# Side-chain swaps in a minibinder against a Neisseriaceae ACP-like domain

The starting design is a helical minibinder of 89 residues that rests mainly through its first and third helices on an ACP-like domain-containing protein from Neisseriaceae. Every structure and binding outcome here is computed, and none has been measured.

Target sequence: MKTIVKALATIALATVATASFAKSSPVNAAQVTSTKTVNYVCQDGRVAVKYGFNAAGVPVNAIAKVNGATRVMKYDMSRSDNVDAFFKDAAGYRLNADAFERNSVHKTAINITSPRNDLVFKNCSPR

Starting design: QDLRGLSPAGRREFKERRREEMHERFLAALRLMAEELRRTGELTQESVDEILRRTGLTPADFVIEINFNYGVFAGSLEEAVQVARRIVQ

Modelled complex:
Amino acid sequence: MKTIVKALATIALATVATASFAKSSPVNAAQVTSTKTVNYVCQDGRVAVKYGFNAAGVPVNAIAKVNGATRVMKYDMSRSDNVDAFFKDAAGYRLNADAFERNSVHKTAINITSPRNDLVFKNCSPR
Amino acid sequence: QDLRGLSPAGRREFKERRREEMHERFLAALRLMAEELRRTGELTQESVDEILRRTGLTPADFVIEINFNYGVFAGSLEEAVQVARRIVQ
Repeated sequence: MKTIVKALATIALATVATASFAKSSPVNAAQVTSTKTVNYVCQDGRVAVKYGFNAAGVPVNAIAKVNGATRVMKYDMSRSDNVDAFFKDAAGYRLNADAFERNSVHKTAINITSPRNDLVFKNCSPR
Repeated sequence: QDLRGLSPAGRREFKERRREEMHERFLAALRLMAEELRRTGELTQESVDEILRRTGLTPADFVIEINFNYGVFAGSLEEAVQVARRIVQ
């Protein structure tokens, strides 16, 4: 029954040490192990977002159609904490929310902004 | 409920108190983990689960605190605990 430390020590130490103390995306932390799709009603429309979560239930990505394209917005671990969650794609589209995890995402309101900081989806509430 | 009806300044103040509360719970968990290591020489799944319960943190809360405070990307509770073990020793 005393195995959590031994098993984790090998994997966790190797992963953390290899990351060289920088906030990087090791393969294990970025691995999606479960997904949930939330359908939103927003001020001026509807959007469905598919969230990926890692083994800890922490978000990894958010995937949605925004302005005619599928956007893969990655969880920004450098800005996100237990109060705020931020996601961003390569083009600068952002999903913003109060912090959530796998078991609370269905209750969490969001917005989605364009790279120009326009609210593409405003005041979105889970359906 | 929590942020509804608050001014922009009120929302910032509420969020700052929430951040501090989560950080204090996290520090309490680290202190208990250090104590457990001194007492038994190990952090078991059972002892970690009890520490998190006592400090009011979910596994996800703890992982997020580890990642944010120490600039690492732990992808599981187990990985986050190994980071914590190094920090408190």

On binder helix 1, K15 and R19 form salt bridges with an acidic patch made of target D81, D84 and D98. Helix 3 lies across target A56, V58, M77 and N82, and the following loop hydrogen-bonds to target A55.

Each variant is compared with the template, the best design so far. All swaps are in the binder, and the modelled pose shifts in every variant, so contacts can also change far from a swap.

## L77V and R86L

On helix 4, L77 grazes target A56 and R86 rests against target V16. What happens when they become valine and leucine?

Result: Predicted binding is about the same, and the template stays. V77 still grazes A56, while L86 has no stable partner, suggesting that the V16 contact is dispensable.

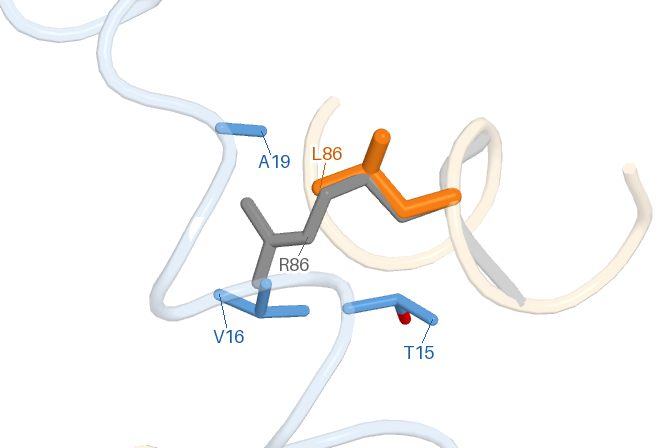
R86L near target T15, V16 and A19, with the old binder overlaid on the new pose, the old side chain gray, the new one orange and target residues blue. Throughout, dashed lines are the polar contacts of just the one model drawn; the discussion ignores those that don't recur across predictions.

## A74V

Loop residue A74 lightly touches target A29 and N54. How does a branched side chain fare here?

Result: The swap is predicted to leave binding essentially unchanged and is not kept. V74 makes the same faint contacts, so its extra carbons probably bury little surface.

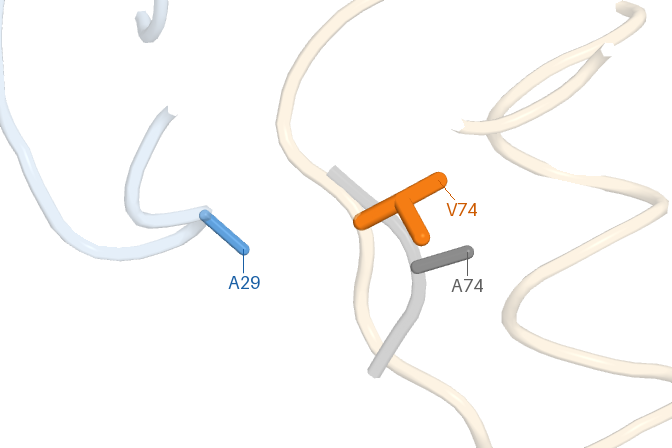
A74V beside target A29.

## R19V and L77N

R19 on helix 1 forms salt bridges with target D81 and D84 and leans on V83, while L77 skims target A56. What do valine and asparagine do in their places?

Result: The pair is predicted to impair binding severely and is dropped. V19 touches target K6 and V83 but cannot form salt bridges, and N77 still skims A56. Lost charge pairing is the likelier cause, though the swaps are not separated.

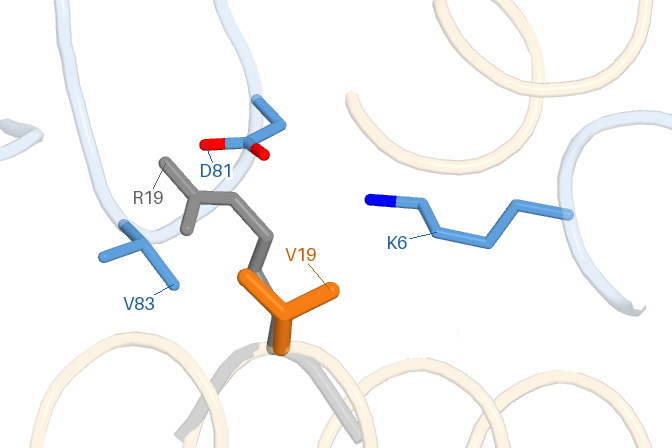
R19V with target K6, D81 and V83, the old binder overlaid on the new pose.

## R19E and E42D

R19 pairs with the target's aspartates, whereas loop residue E42 has no lasting target contact. What follows from glutamate at 19 and aspartate at 42?

Result: This variant is predicted to impair binding, so the template stands. E19 keeps the contact with target V83 but brings negative charge close to D81, and D42 remains unengaged. Trading attraction for repulsion at 19 plausibly explains the loss.

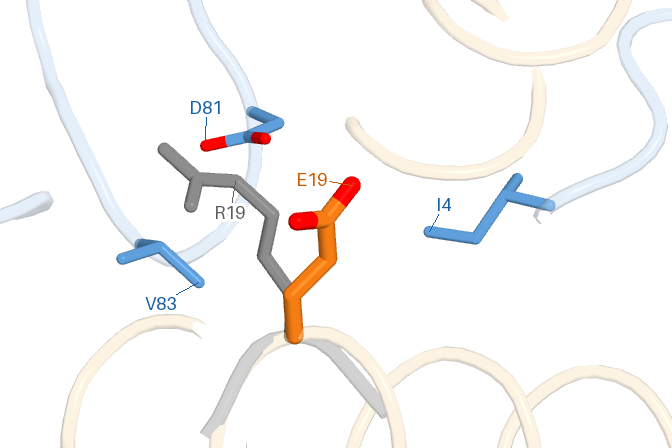
R19E with target I4, D81 and V83, the old binder overlaid on the new pose.

## T44W

T44 sits in a loop without a regular partner on the target. Does tryptophan there change anything?

Result: Little change in binding is predicted, and threonine stays. W44 reaches target T18, but this contact outside the main site appears to add little.

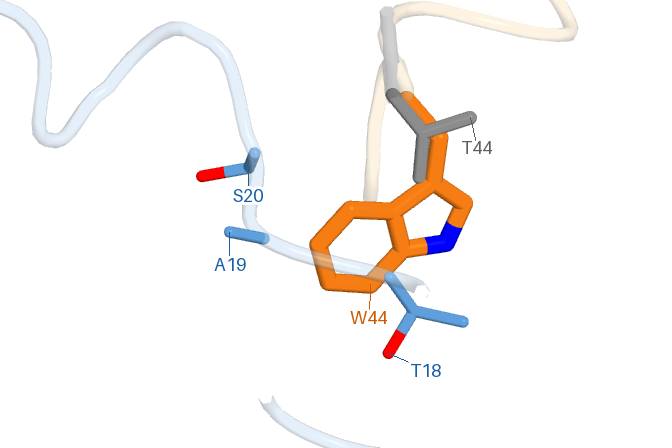
T44W near target T18, A19 and S20, the old binder overlaid on the new pose.

## R18Y and E79L

R18 on helix 1 lies against target V83, and E79 on helix 4 makes no stable contact. How do tyrosine and leucine compare?

Result: Modelled binding holds level, and neither swap is kept. Y18 only brushes target N82 and V83, while L79 meets target N28. Both changes may be minor, or they may offset each other.

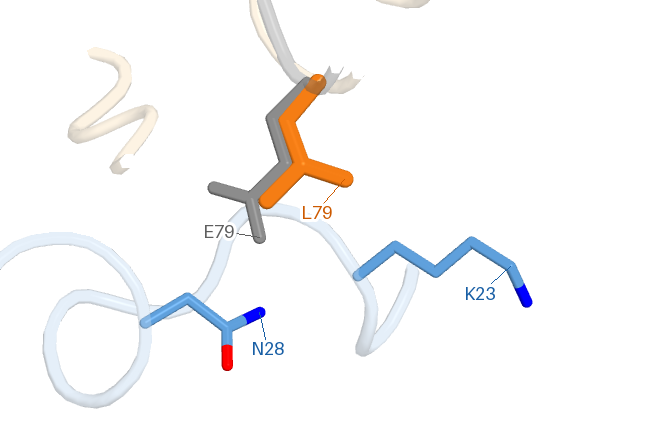
E79L near target K23 and N28, the old binder overlaid on the new pose.

## S76Y and V83F

Loop residue S76 brushes target A55 and A56, and the binder's own V83, on helix 4, has no persistent target contact. What if both become aromatic?

Result: Together they are predicted to impair binding and are discarded. Y76 settles against A55, and F83 finds no partner. These contacts do not explain the loss, although the bulky rings might strain the binder's loop or fold.

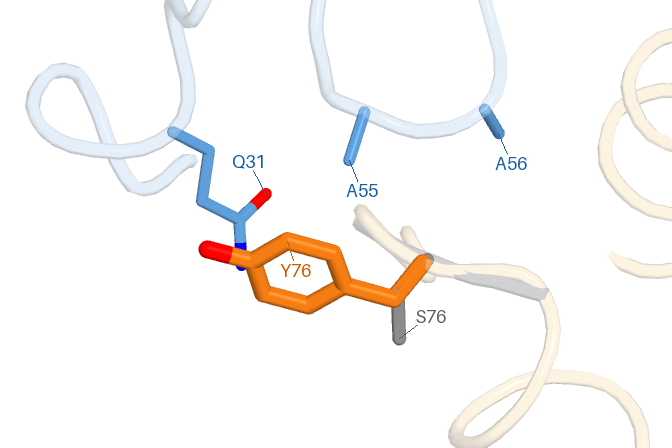
S76Y with target Q31, A55 and A56, the old binder overlaid on the new pose.

## F68Y and Q82E

F68 on helix 3 rests on target D81, while Q82 on helix 4 has no settled contact. What comes of adding a hydroxyl to the first and a negative charge to the second?

Result: Binding is expected to stay much the same, so the template remains. Y68 still rests on D81 and E82 stays unengaged, which suggests that neither new group finds a useful partner.

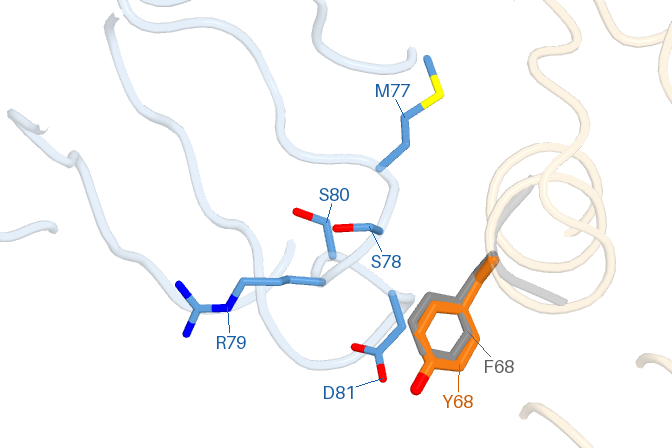
F68Y alongside target M77, S78, R79, S80 and D81.

## F73N and L77S

Loop residue F73 sits against target M77, and binder L77 grazes target A56. How does the design respond when both become smaller and polar?

Result: The pair is predicted to improve binding and becomes the template. N73 and S77 keep the same partners, while binder D61 gains packing against target N82 and binder F68 reaches target S78. The benefit may come from helix 3 seating differently, but this variant cannot assign it to either swap.

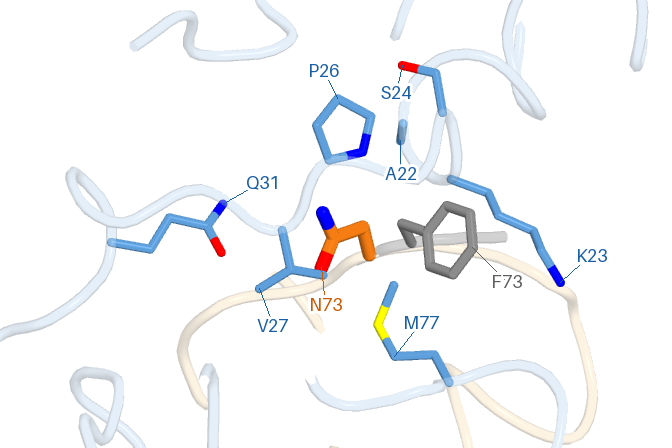
F73N among target A22, K23, S24, P26, V27, Q31 and M77.

## D61Q

D61 on helix 3 lies against target N82 and hydrogen-bonds to it through the binder's backbone. What is the effect of a longer, neutral side chain?

Result: Glutamine is predicted to improve binding, and it joins N73 and S77 in the template. The N82 contacts persist, and binder T58 now touches and hydrogen-bonds to target E101, although F68 leaves target S78. Removing a negative charge probably eases the approach to this acidic surface.

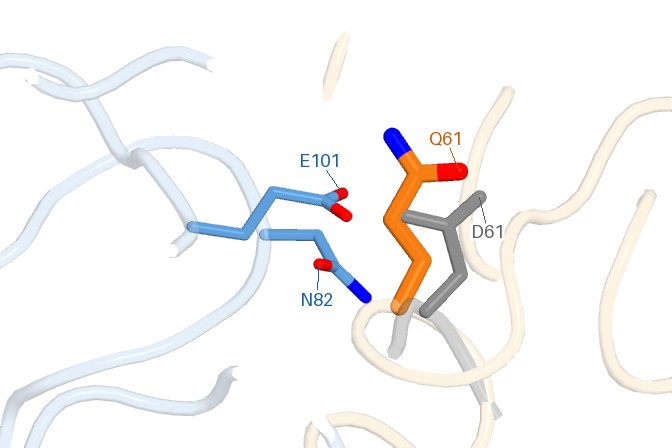
D61Q with target N82 and E101.

## N73F

N73 contacts target M77. What happens when phenylalanine returns, with Q61 and S77 in place?

Result: No clear change in binding is predicted, and N73 stays. The ring meets target A29, V58, V60, Y75 and M77, but other contacts rearrange, and binder K15 loses its salt bridge to target D98. Since either residue serves at 73, L77S may have mattered more in the earlier pair.

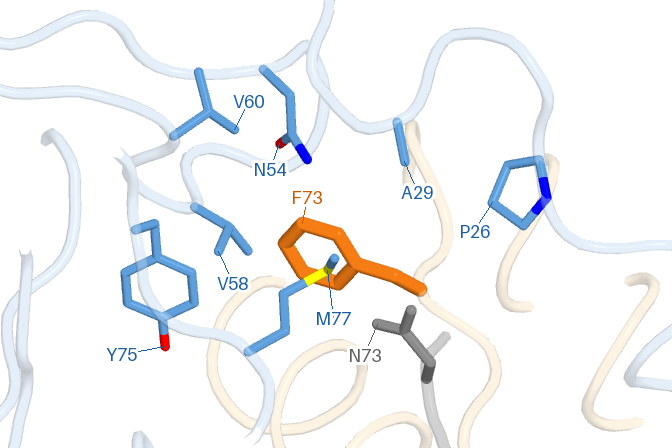
N73F among target P26, A29, N54, V58, V60, Y75 and M77.

## T58S

Loop residue T58 both presses against target E101 and hydrogen-bonds to it. Does removing its methyl group matter?

Result: Serine is predicted to bind about as well and is not adopted. It keeps the hydrogen bond without the packing, while binder N73 gains a bond to the backbone of target S25 and binder I87 meets target F21. The methyl group seems dispensable.

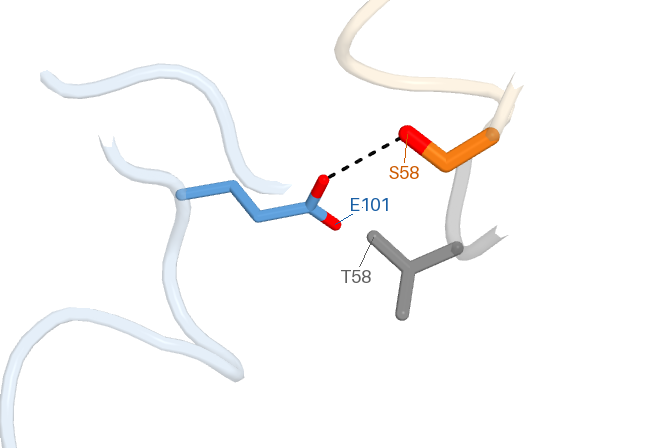
T58S beside target E101.

## F68Q

The ring of F68 lies on target D81. How does a flexible amide fare at this helix 3 position?

Result: Predicted binding hardly moves, and F68 is retained. Q68 keeps the D81 contact and hydrogen-bonds to the backbone of target M77 and S80. Those bonds may only repay the cost of taking the amide out of water.

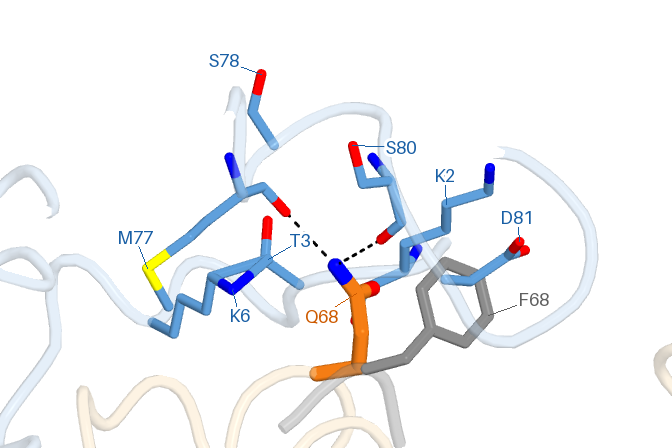
F68Q with target K2, T3, K6, M77, S78, S80 and D81.

## K15I and Q61R

K15 on helix 1 forms salt bridges with target D84 and D98 and touches V83, while Q61 engages target N82. What if isoleucine takes position 15 and arginine position 61?

Result: The combination is predicted to impair binding greatly and is set aside. I15 only skims V83 and D84. R61 adds a hydrogen bond to N82 and a salt bridge to target E101, while binder T58 loses its packing there. The missing lysine bridges are the likeliest cause, though R61 may contribute.

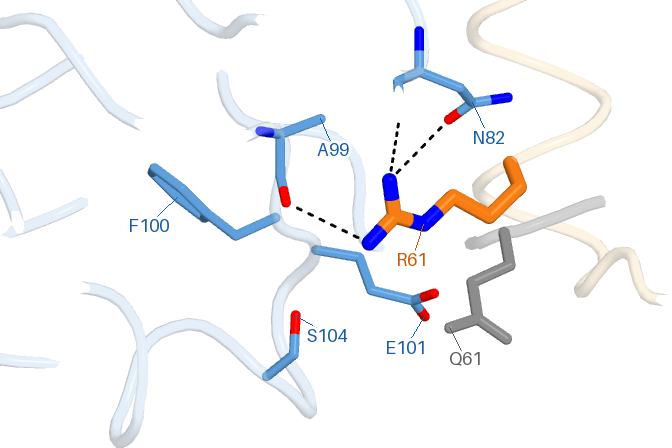
Q61R with target N82, A99, F100, E101 and S104.

## G75S

Loop residue G75 shares a backbone-to-backbone hydrogen bond with target A55. What does giving it a side chain do?

Result: The swap is predicted to be neutral for binding, so glycine stays. S75 preserves the bond and touches target Q31 and N54, and binder N73 also bonds to Q31. The backbone pairing apparently does not require glycine.

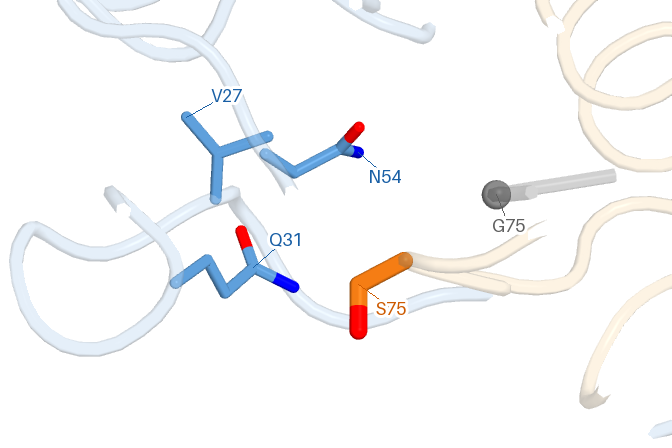
G75S near target V27, Q31 and N54.

## N67Y and N73F

N67 on helix 3 and N73 in the loop both touch target M77. How do aromatic rings around this methionine compare?

Result: Computed binding matches the template's, and neither swap is carried forward. Both rings contact M77, and F73 also reaches target A29 and V58. Binder R86 meets target F21, but K15 loses its bridge to target D98, which may cancel the added packing.

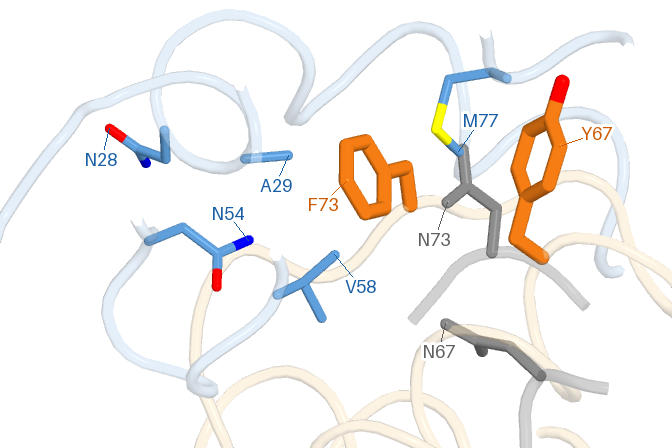
N73F and N67Y with target N28, A29, N54, V58 and M77.

## N73F and R85A

N73 rests on target M77, and R85 on helix 4 has no consistent partner. What results from phenylalanine at 73 with alanine at 85?

Result: Again the prediction is for similar binding, and the template holds. F73 spreads over target A29, V58, V60, Y75 and M77, while A85 stays unengaged. Binder N67 trades packing on M77 for a hydrogen bond, A74 bonds to target N54, and V63 leaves target A56, so gains and losses may balance.

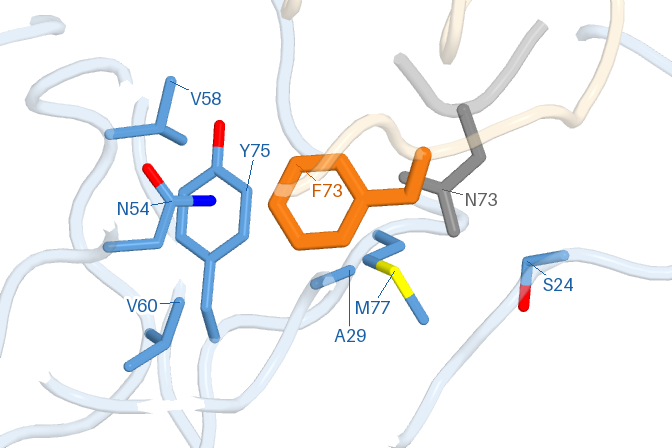
N73F among target S24, A29, N54, V58, V60, Y75 and M77.

## R18H and E79D

R18 leans on target V83, and E79 now grazes target V27. What do the shorter histidine and aspartate bring?

Result: They are predicted neither to improve nor to impair binding, and are not kept. H18 holds the V83 contact, D79 meets target P26, and binder R86 and I87 reach target F21. Position 18 seems not to need arginine's charge.

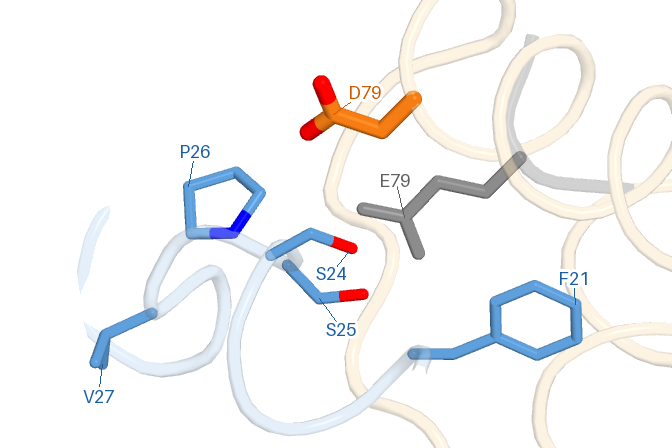
E79D near target F21, S24, S25, P26 and V27.

## The final design

The best design overall carries D61Q, F73N and L77S. Together they are predicted to improve binding greatly over the start, and the interface is modelled with confidence.

Final sequence: QDLRGLSPAGRREFKERRREEMHERFLAALRLMAEELRRTGELTQESVDEILRRTGLTPAQFVIEINFNYGVNAGSSEEAVQVARRIVQ

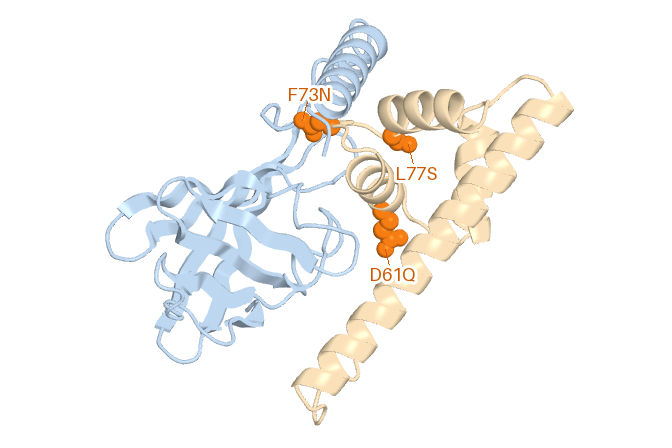
The final complex, with the target pale blue, the binder pale orange and the side chains that differ from the start as orange spheres.

## What this target wants from a binder

The predictions favor long, positive side chains at binder positions 15 and 19, facing target D81, D84 and D98. Every variant that removes either is predicted to impair binding, although each also carries a second swap. At 61 they favor neutral glutamine over aspartate, with threonine or serine at 58 offering a hydroxyl to target E101.

Binder M22, A60, V63 and I64 supply nonpolar packing, and E65 hydrogen-bonds to target N82, but no variant tests alternatives there. Position 75 pairs with the backbone of target A55 as either glycine or serine. Small polar residues at 73 and 77 are favored as a pair, though 73 also accepts phenylalanine, and positions 18, 67 and 68 tolerate the replacements tried.

The predictions argue against nonpolar or acidic replacements for the salt-bridging residues, and against combining bulky rings at binder positions 76 and 83. Extra hydrophobic contacts around the edge of the site bring little predicted benefit, so matching the target's negative charge comes first.